User: I have a nanobody designed against a CC/Se motif family (seleno)protein from Alkalihalobacterium, possibly just one domain of it.

Target: MMIGNTNLTFHFSEKALDWVKREGKVVTVGLFESATKCCVGSVQELQVHLKKPSNSGRFSMYQYDEIVIFVEKSLTFKNNEVQFQLSKIPFFKGITATGLKRF

Starting nanobody: DVQLQESGGGLVQAGGSLRLSCAASGSDLSDALSGWWRQAPGKEREFVARIDEDGDPFLADSVKGRFTISIDSAENTLALQMNRLKPEDTAVYYCFAVEDDVYWGQGTQVTVSS

Structure prediction before any mutation:
């Protein structure tokens, strides 16, 4: 039976955790779907914002220590795990999330 | 600076009712996403209910139909009406508010005896 509400395990790199705590202790994980059709299909990417979601009804709410995490309800993750790391893009400072289960 | 103060906890018989209040200062709750978490002894914190800035309530399945969440804008207070209480509702209840940061109250004890 598909339940749609799954317990998730969250992992932060040390630097990502420190930055989230400094920026207000809120993480929102959503789906950014590119309109670009290339090769074999559409590209879906996780988007992370360090603020509460504007449409909170579409999100499940989790707690990790002192941090509140919102995750879009439609997302499925490998082994129900989500990893957060600092972005490695030179001119962009942000948090990236990995673990999305693709179909 | 945002501060949250819970009140209304206590001891109640199973089947009874309690109303928790959370007074906010330094933040307008009508502009926040706010709600309640609870923690029973030896267990992890559990989401109970939230209400967003559009006034849309969201409740955990375990309390749906028994609990009601609301904001009194005039008093800038968040309320949790808890009806048909069960022993498993026994916990410390924490209010929270999310704006530019997450703010927590100190908690209020609710004990439901059988």
């Amino acid at each position: 039976m598909m339940i749609g509400n799954t317990n998730l395990t969250f992992h932060f790199s040390e630097k990502a955790l420190d930055w989230v705590k400094r920026e207000g202790k809120v993480v929102t994980v959503g789906l950014f779907e590119s309109a670009t059709k290339c090769c074999v299909g559409s590209v879906q990417e996780l988007q992370v914002h360090l603020k509460k979601p504007s449409n909170s009804g579409r999100f499940s709410m989790y707690q990790y220590d002192e941090i509140v995490i919102f995750v879009e309800k439609s997302l499925t993750f490998k082994n129900n795990e989500v990893q957060f790391q600092l972005s490695k893009i030179p001119f962009f400072k942000g948090i990236t999330a990995t673990g999305l289960k693709r179909f | 600076d945002v501060q949250l103060q819970e009140s209304g906890g206590g001891l109640v018989q199973a089947g009874g009712s309690l109303r928790l209040s959370c007074a906010a200062s330094g933040s307008d709750l009508s502009d926040a996403l706010s709600g309640w978490w609870r923690q029973a002894p030896g267990k992890e914190r559990e989401f109970v209910a939230r209400i967003d800035e559009d006034g849309d309530p969201f409740l955990a399945d375990s309390v749906k139909g028994r609990f009601t969440i609301s904001i009194d804008s005039a008093e800038n207070t968040l309320a949790l009406q808890m009806n048909r209480l069960k022993p498993e509702d026994t916990a410390v209840y924490y209010c929270f508010a999310v704006e530019d940061d997450v703010y927590w109250g100190q908690g209020t004890q609710v004990t439901v005896s059988s």

How does the design sit on the target?

Reply: Every pose and outcome here comes from structure prediction, and none is measured. Numbering runs sequentially along each chain, without an antibody scheme.

The nanobody's framework residues W37, R45, F47 and W104 lie against the target strand carrying M61, Y62 and Q63. CDR3 reaches the target's G24, K25, V26, K52, M61 and V68. CDR2 meets target K52, S56, G57 and F59, while L33 in CDR1 rests on target F70. This design is our first reference, and any variant that improves on the reference replaces it.

User: What does the mutation D101S do?

Reply: D101, in CDR3, rests on target G24 and forms a salt bridge with target K25. Swapping it for serine is expected to help. S101 keeps the G24 contact and gives up the salt bridge. An exposed ion pair may barely repay the cost of stripping water from its charges, though the contacts alone don't explain the gain. D101S enters the reference.

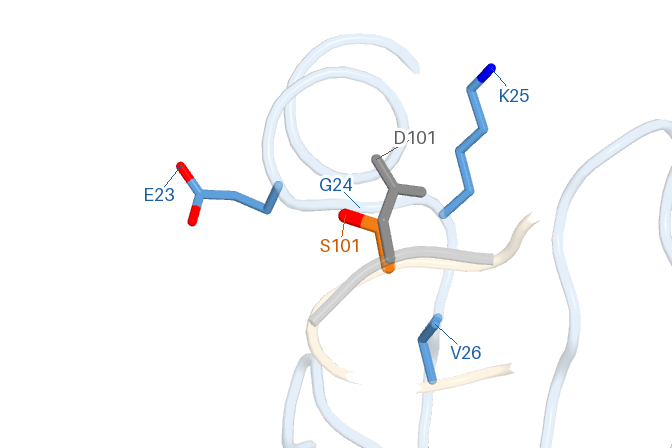
D101S beside target E23, G24, K25 and V26, with the old side chain gray, the new one orange and target residues blue. Here and below, any dashes link polar atoms that lie close in one sampled model; some don't hold up in repeat predictions, and the text doesn't count them.

User: How about D52E with V102Y?

Reply: In CDR2, D52 hydrogen-bonds to target S56. In CDR3, V102 makes a backbone-to-backbone hydrogen bond with target G24 and lies against target K25, V26 and V68. Predicted affinity is far lower for this variant, and it has no reliable pose. Both side chains grow, so either might overfill its site.

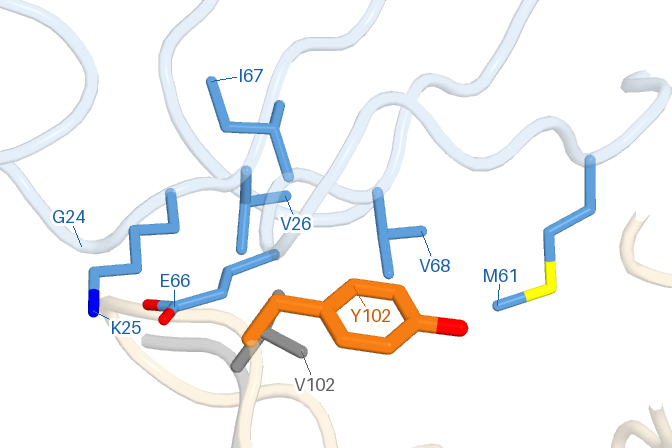
V102Y laid onto the reference pose, with target G24, K25, V26, M61 and V68.

User: And D31W with V98A?

Reply: D31, in CDR1, only grazes target K52, while V98, in CDR3, sits against target V26 and K52. By the model, this variant is much less likely to bind, and its placement is uncertain. Alanine may leave a gap, or tryptophan may be too bulky; the pair doesn't tell us which.

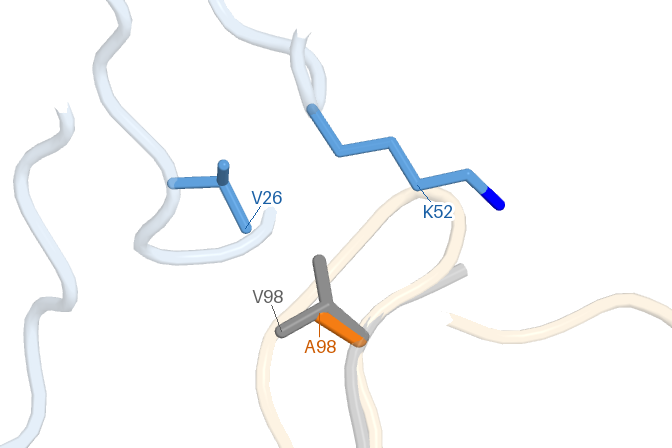
V98A laid onto the reference pose, with target V26 and K52.

User: What if V98I and V102L come together?

Reply: These CDR3 valines both touch target V26, with V98 also on target K52 and V102 on target G24, K25 and V68. Predicted affinity is higher. I98 keeps its partners and extends to target F70. L102 keeps the backbone bond and the K25 and V68 contacts, trading V26 for target I67. Slightly larger aliphatic side chains probably fill this hydrophobic patch better, though neither mutation can be credited alone. Both are carried forward.

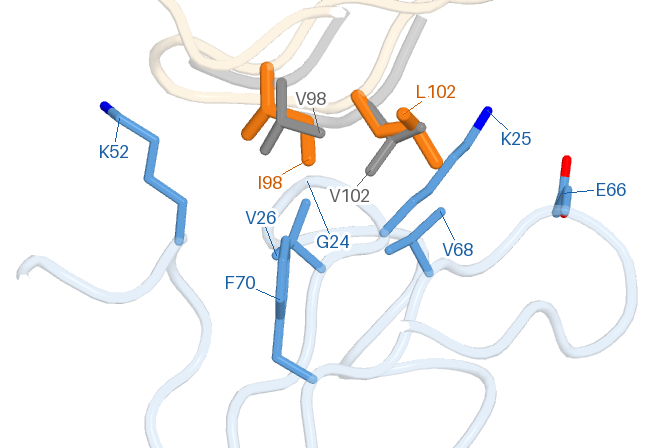
V98I and V102L among target G24, K25, V26, K52, V68 and F70.

User: What happens with I98E?

Reply: I98 nestles among target V26, K52 and F70. Glutamate there is expected to hurt badly, and no dependable pose emerges. Although a lysine is nearby, a carboxylate pressed against valine and phenylalanine would probably lose water without adequate compensation.

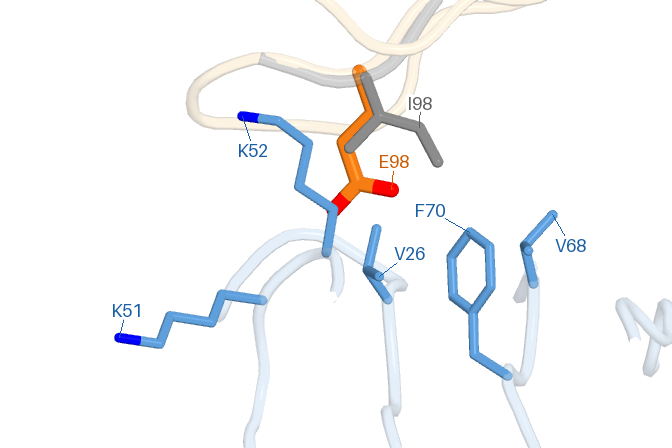
I98E laid onto the reference pose, with target V26, K52, V68 and F70.

User: What about L33Y plus L102I?

Reply: In the reference, L33 touches target K52 and F70, and L102 meets target G24, K25, I67 and V68. The model makes this variant far less likely to bind and cannot place it with confidence. Tyrosine could crowd the F70 patch, or isoleucine's shape could fit poorly, but the two effects can't be separated.

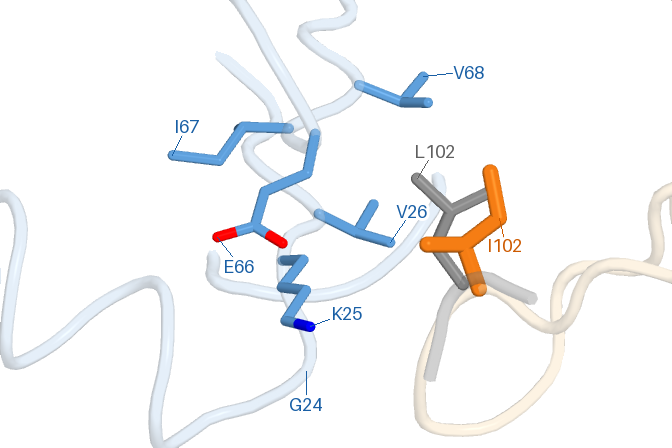
L102I beside target G24, K25, V26, I67 and V68.

User: Does E99D change anything?

Reply: E99, in CDR3, has a hydrogen bond involving backbone with target K52. Predicted affinity is about the same with aspartate. D99 only brushes K52, which suggests that the bond adds little, or that keeping the negative charge is enough. The reference retains E99.

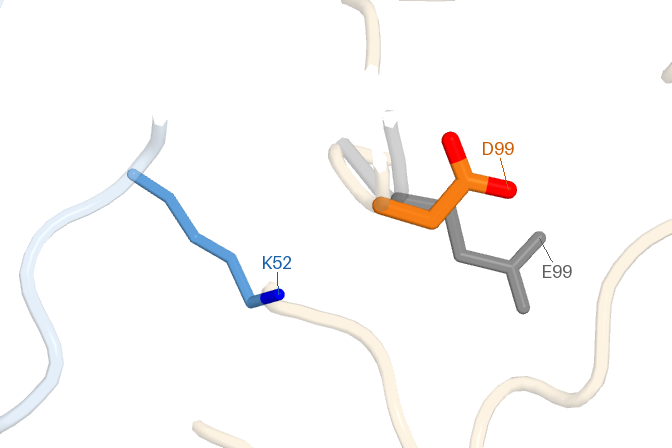
E99D next to target K52.

User: How does R50T fare?

Reply: R50, in CDR2, hydrogen-bonds to the backbone of target S56 and F59 and also leans on S56. The mutation is expected to hurt severely, leaving no trustworthy pose. Arginine has the length and the donor groups to reach backbone carbonyls, and threonine is probably too short to substitute.

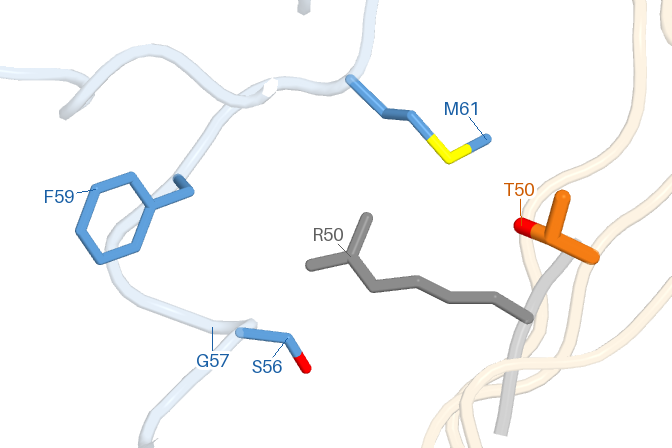
R50T with target S56, G57, F59 and M61.

User: And L102Y alone?

Reply: L102 bonds through its backbone to target G24 and fits against target K25, I67 and V68. With tyrosine, predicted affinity drops sharply and the pose is unresolved. A rigid ring seems too large for a space that accepts valine or leucine. That may also account for the earlier variant containing V102Y.

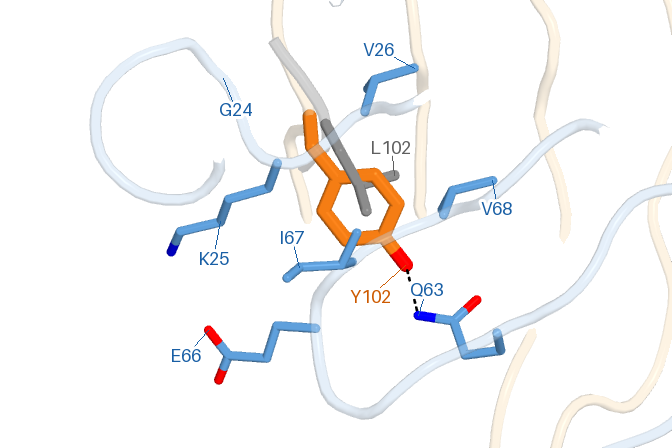
L102Y among target G24, K25, V26, Q63, I67 and V68.

User: What does F96W do?

Reply: F96, in CDR3, lies on target M61. By the model, the tryptophan variant is less likely to bind. W96 still touches M61, and binder L33 gains target S56. However, binder W37 loses target Y62, binder F58 loses target G57, and binder W104 loses target Q63. The larger ring plausibly nudges the surrounding interface out of position.

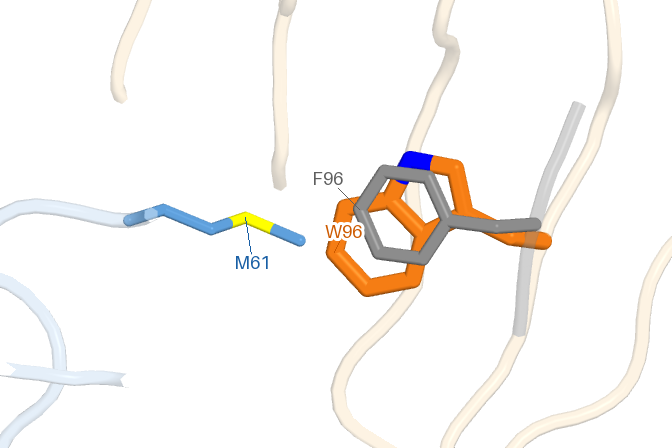
F96W against target M61.

User: How about D52Q?

Reply: The binder's D52 supplies a hydrogen bond to target S56, in a helix. Predicted affinity is much lower with glutamine, and the model settles on no firm pose. Glutamine is both longer and neutral, so altered reach or lost charge could be responsible.

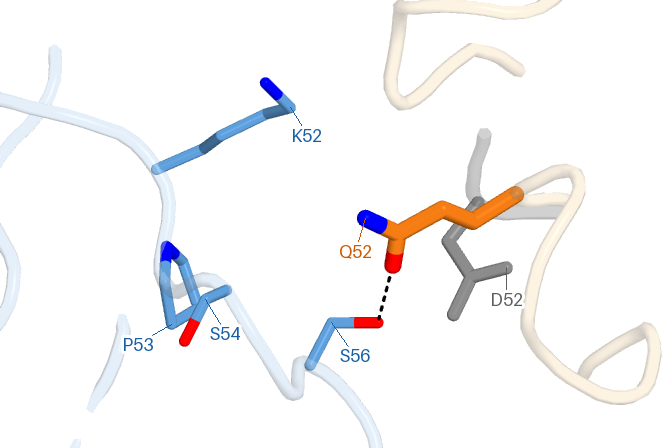
D52Q near target K52, P53, S54 and S56.

User: What about E53D with L102S?

Reply: In the reference, CDR2's E53 makes only glancing contact with target K52, while L102 bonds to target G24 and covers target K25, I67 and V68. Together the mutations are expected to hurt a great deal. D53 forms a salt bridge with K52, and binder I98 picks up V68, but S102 keeps only the backbone bond. The lost hydrophobic packing is the likelier cause, although this variant doesn't isolate it.

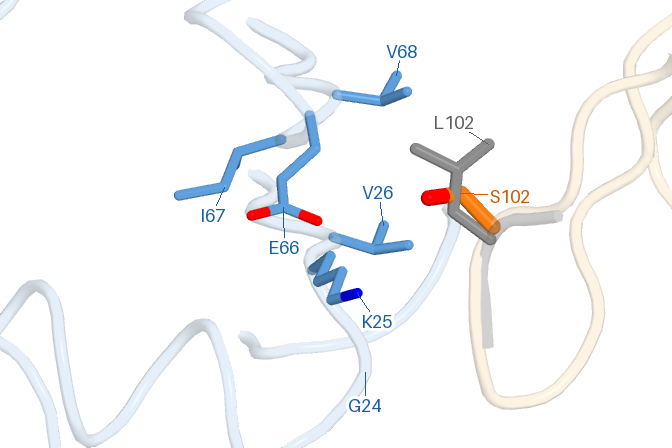
L102S beside target G24, K25, V26, I67 and V68.

User: And F96M?

Reply: This replaces the phenyl ring lying on target M61. The variant is far less likely to bind, by the model, and lacks a convincing pose. Methionine is hydrophobic too, so that property seems insufficient. A flat aromatic face probably makes a better seat for the target's sulfur-bearing side chain.

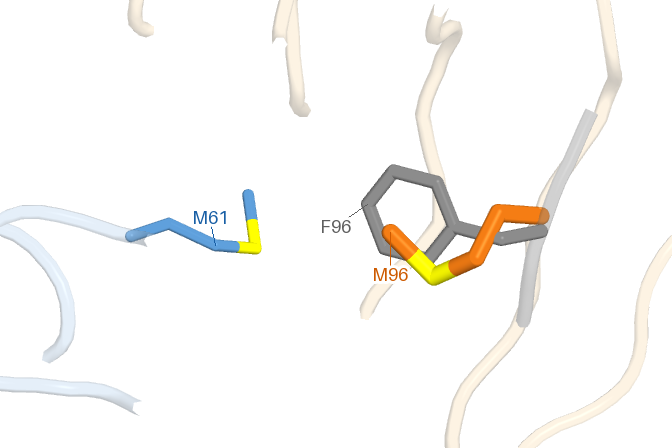
F96M against target M61.

User: What is the effect of D31E?

Reply: D31 sits at the fringe, scarcely reaching target K52. Predicted affinity is essentially unchanged. E31 is just as marginal a contact, so the extra length apparently finds nothing useful. D31 stays.

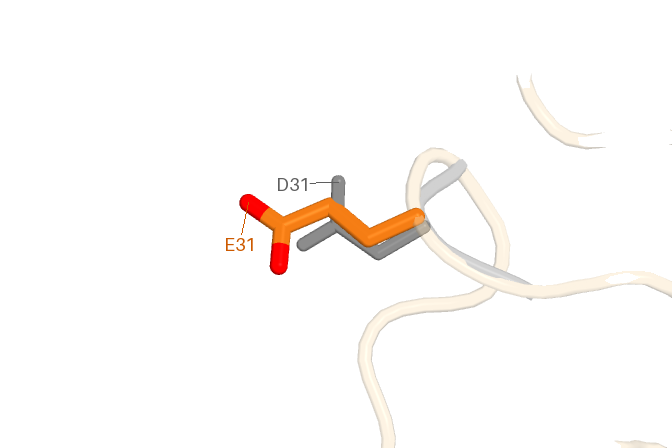
D31E, with no target residue close enough to be drawn.

User: And of S101T?

Reply: S101 rests on target G24. Threonine is expected neither to help nor to hurt appreciably. It makes the same contact, suggesting that either small neutral side chain suits this spot. The reference keeps serine.

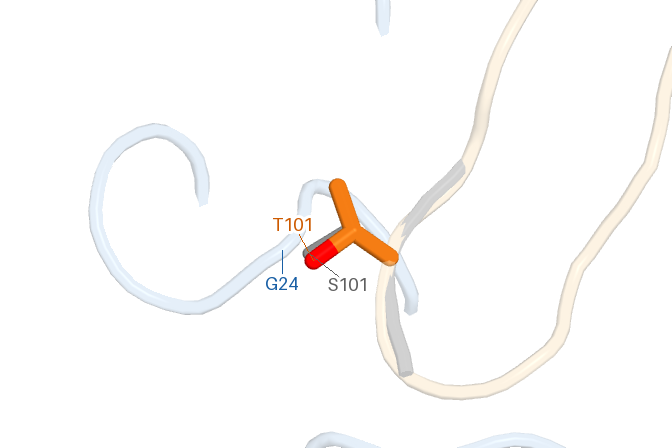
S101T beside target G24.

User: What does D52N do?

Reply: It swaps the carboxylate that bonds to target S56 for an amide of similar size. Predicted affinity is far lower, with no credible pose. Since length is preserved, the charge or the acceptor oxygens of aspartate probably matter. Glutamine's result fits that reading. Glutamate keeps the charge and might overshoot, but it appears only alongside V102Y.

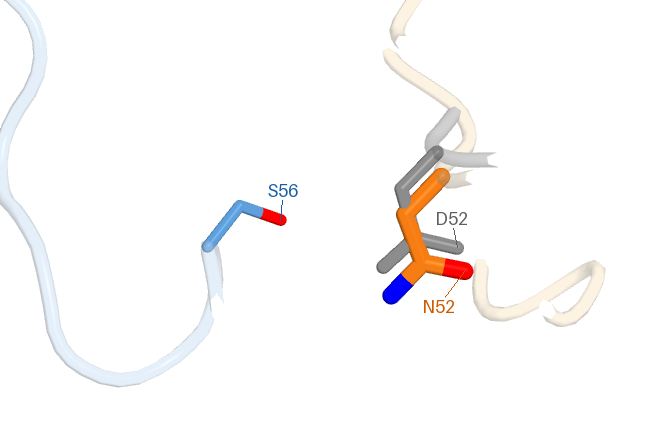
D52N next to target S56.

User: What about F96D?

Reply: Here the ring on target M61 gives way to a small acid. This is expected to hurt greatly, and the model finds no reliable placement. Aspartate likely removes the packing surface and puts a charge in nonpolar surroundings. Of the replacements at this position, only the aromatic one retains a pose.

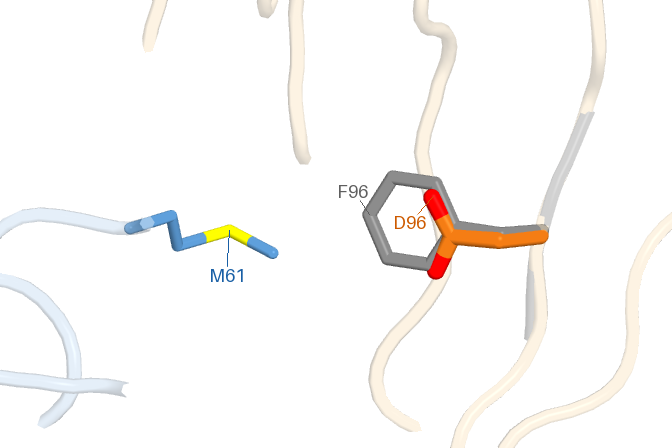
F96D laid onto the reference pose, with target M61.

User: How does R50N do?

Reply: R50 reaches the backbone of target S56 and F59. With asparagine, the design is less likely to bind, by the model. N50 instead touches target M1 and bonds to its backbone. Binder L33 and F58 also meet M1, and binder F47 meets target I3, while contacts with target G57 and Y62, and binder W104's with target Q63, disappear. Like threonine, asparagine seems too short for arginine's job, and the target's probably flexible N-terminus looks a poor substitute.

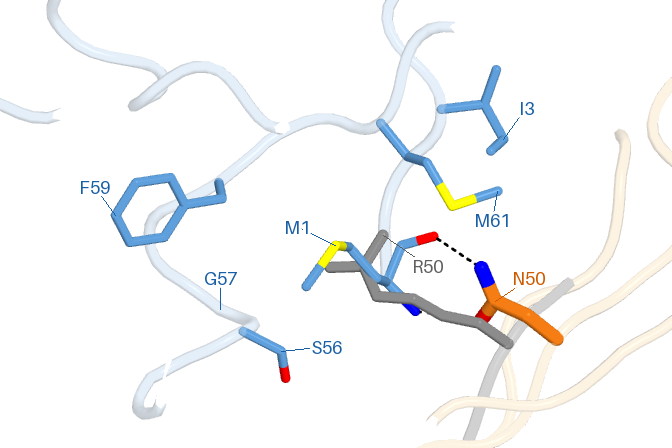
R50N with target M1, I3, S56, G57, F59 and M61.

User: And F58E?

Reply: F58, in CDR2, leans on target G57. Predicted affinity is higher with glutamate. E58 forms a salt bridge with target K73, which probably offers more than a ring resting on glycine. Binder R50 now also lies close to K73, a like-charge pairing that the new acid may soften. F58E joins the reference.

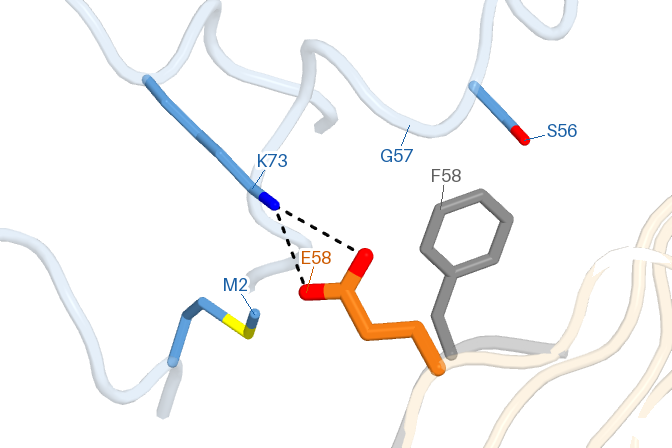
F58E with target M2, S56, G57 and K73.

User: Which design comes out best overall?

Reply: The one combining F58E, V98I, D101S and V102L. Its predicted affinity is far higher than the starting design's, though the modelled interface is only moderately confident.

Final nanobody: DVQLQESGGGLVQAGGSLRLSCAASGSDLSDALSGWWRQAPGKEREFVARIDEDGDPELADSVKGRFTISIDSAENTLALQMNRLKPEDTAVYYCFAIEDSLYWGQGTQVTVSS

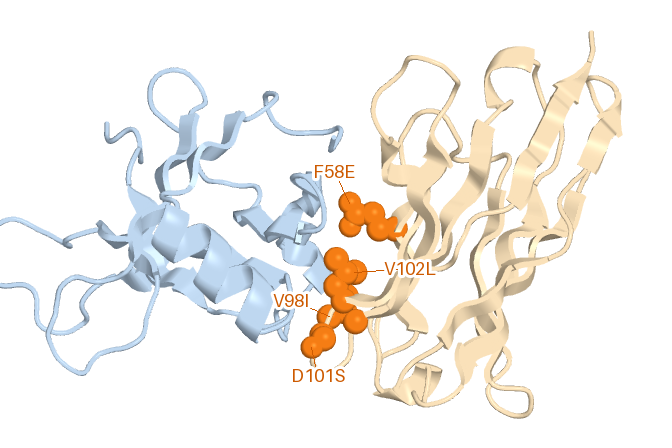
The final complex, with the target pale blue, the binder pale orange and the side chains that differ from the start as orange spheres.

User: So what does this target want from a binder?

Reply: The predictions favor close-fitting hydrophobic contact with its strands. Target M61 is best served by phenylalanine at binder position 96, flanked by the framework's W37 and F47, with R45 and W104 along target Q63. Target V26, F70, I67 and V68 suit medium aliphatic side chains, with isoleucine at 98 and leucine at 102 the best pair seen. Position 102 also keeps a backbone bond to target G24, and binder L33 helps cover F70.

On the polar side, the predictions favor arginine at binder position 50 for the backbone of target S56 and F59, aspartate at 52 for target S56, and glutamate at 58 for target K73. Position 101 does best with a small neutral residue, while 31 and 99 accept either acid.

They argue against acids at 96 or 98, tyrosine at 102, tryptophan or methionine at 96, short side chains at 50 and amides at 52. A salt bridge to a target lysine needs judging in context: predicted affinity rises on gaining the one to K73, but also on giving up the one to K25.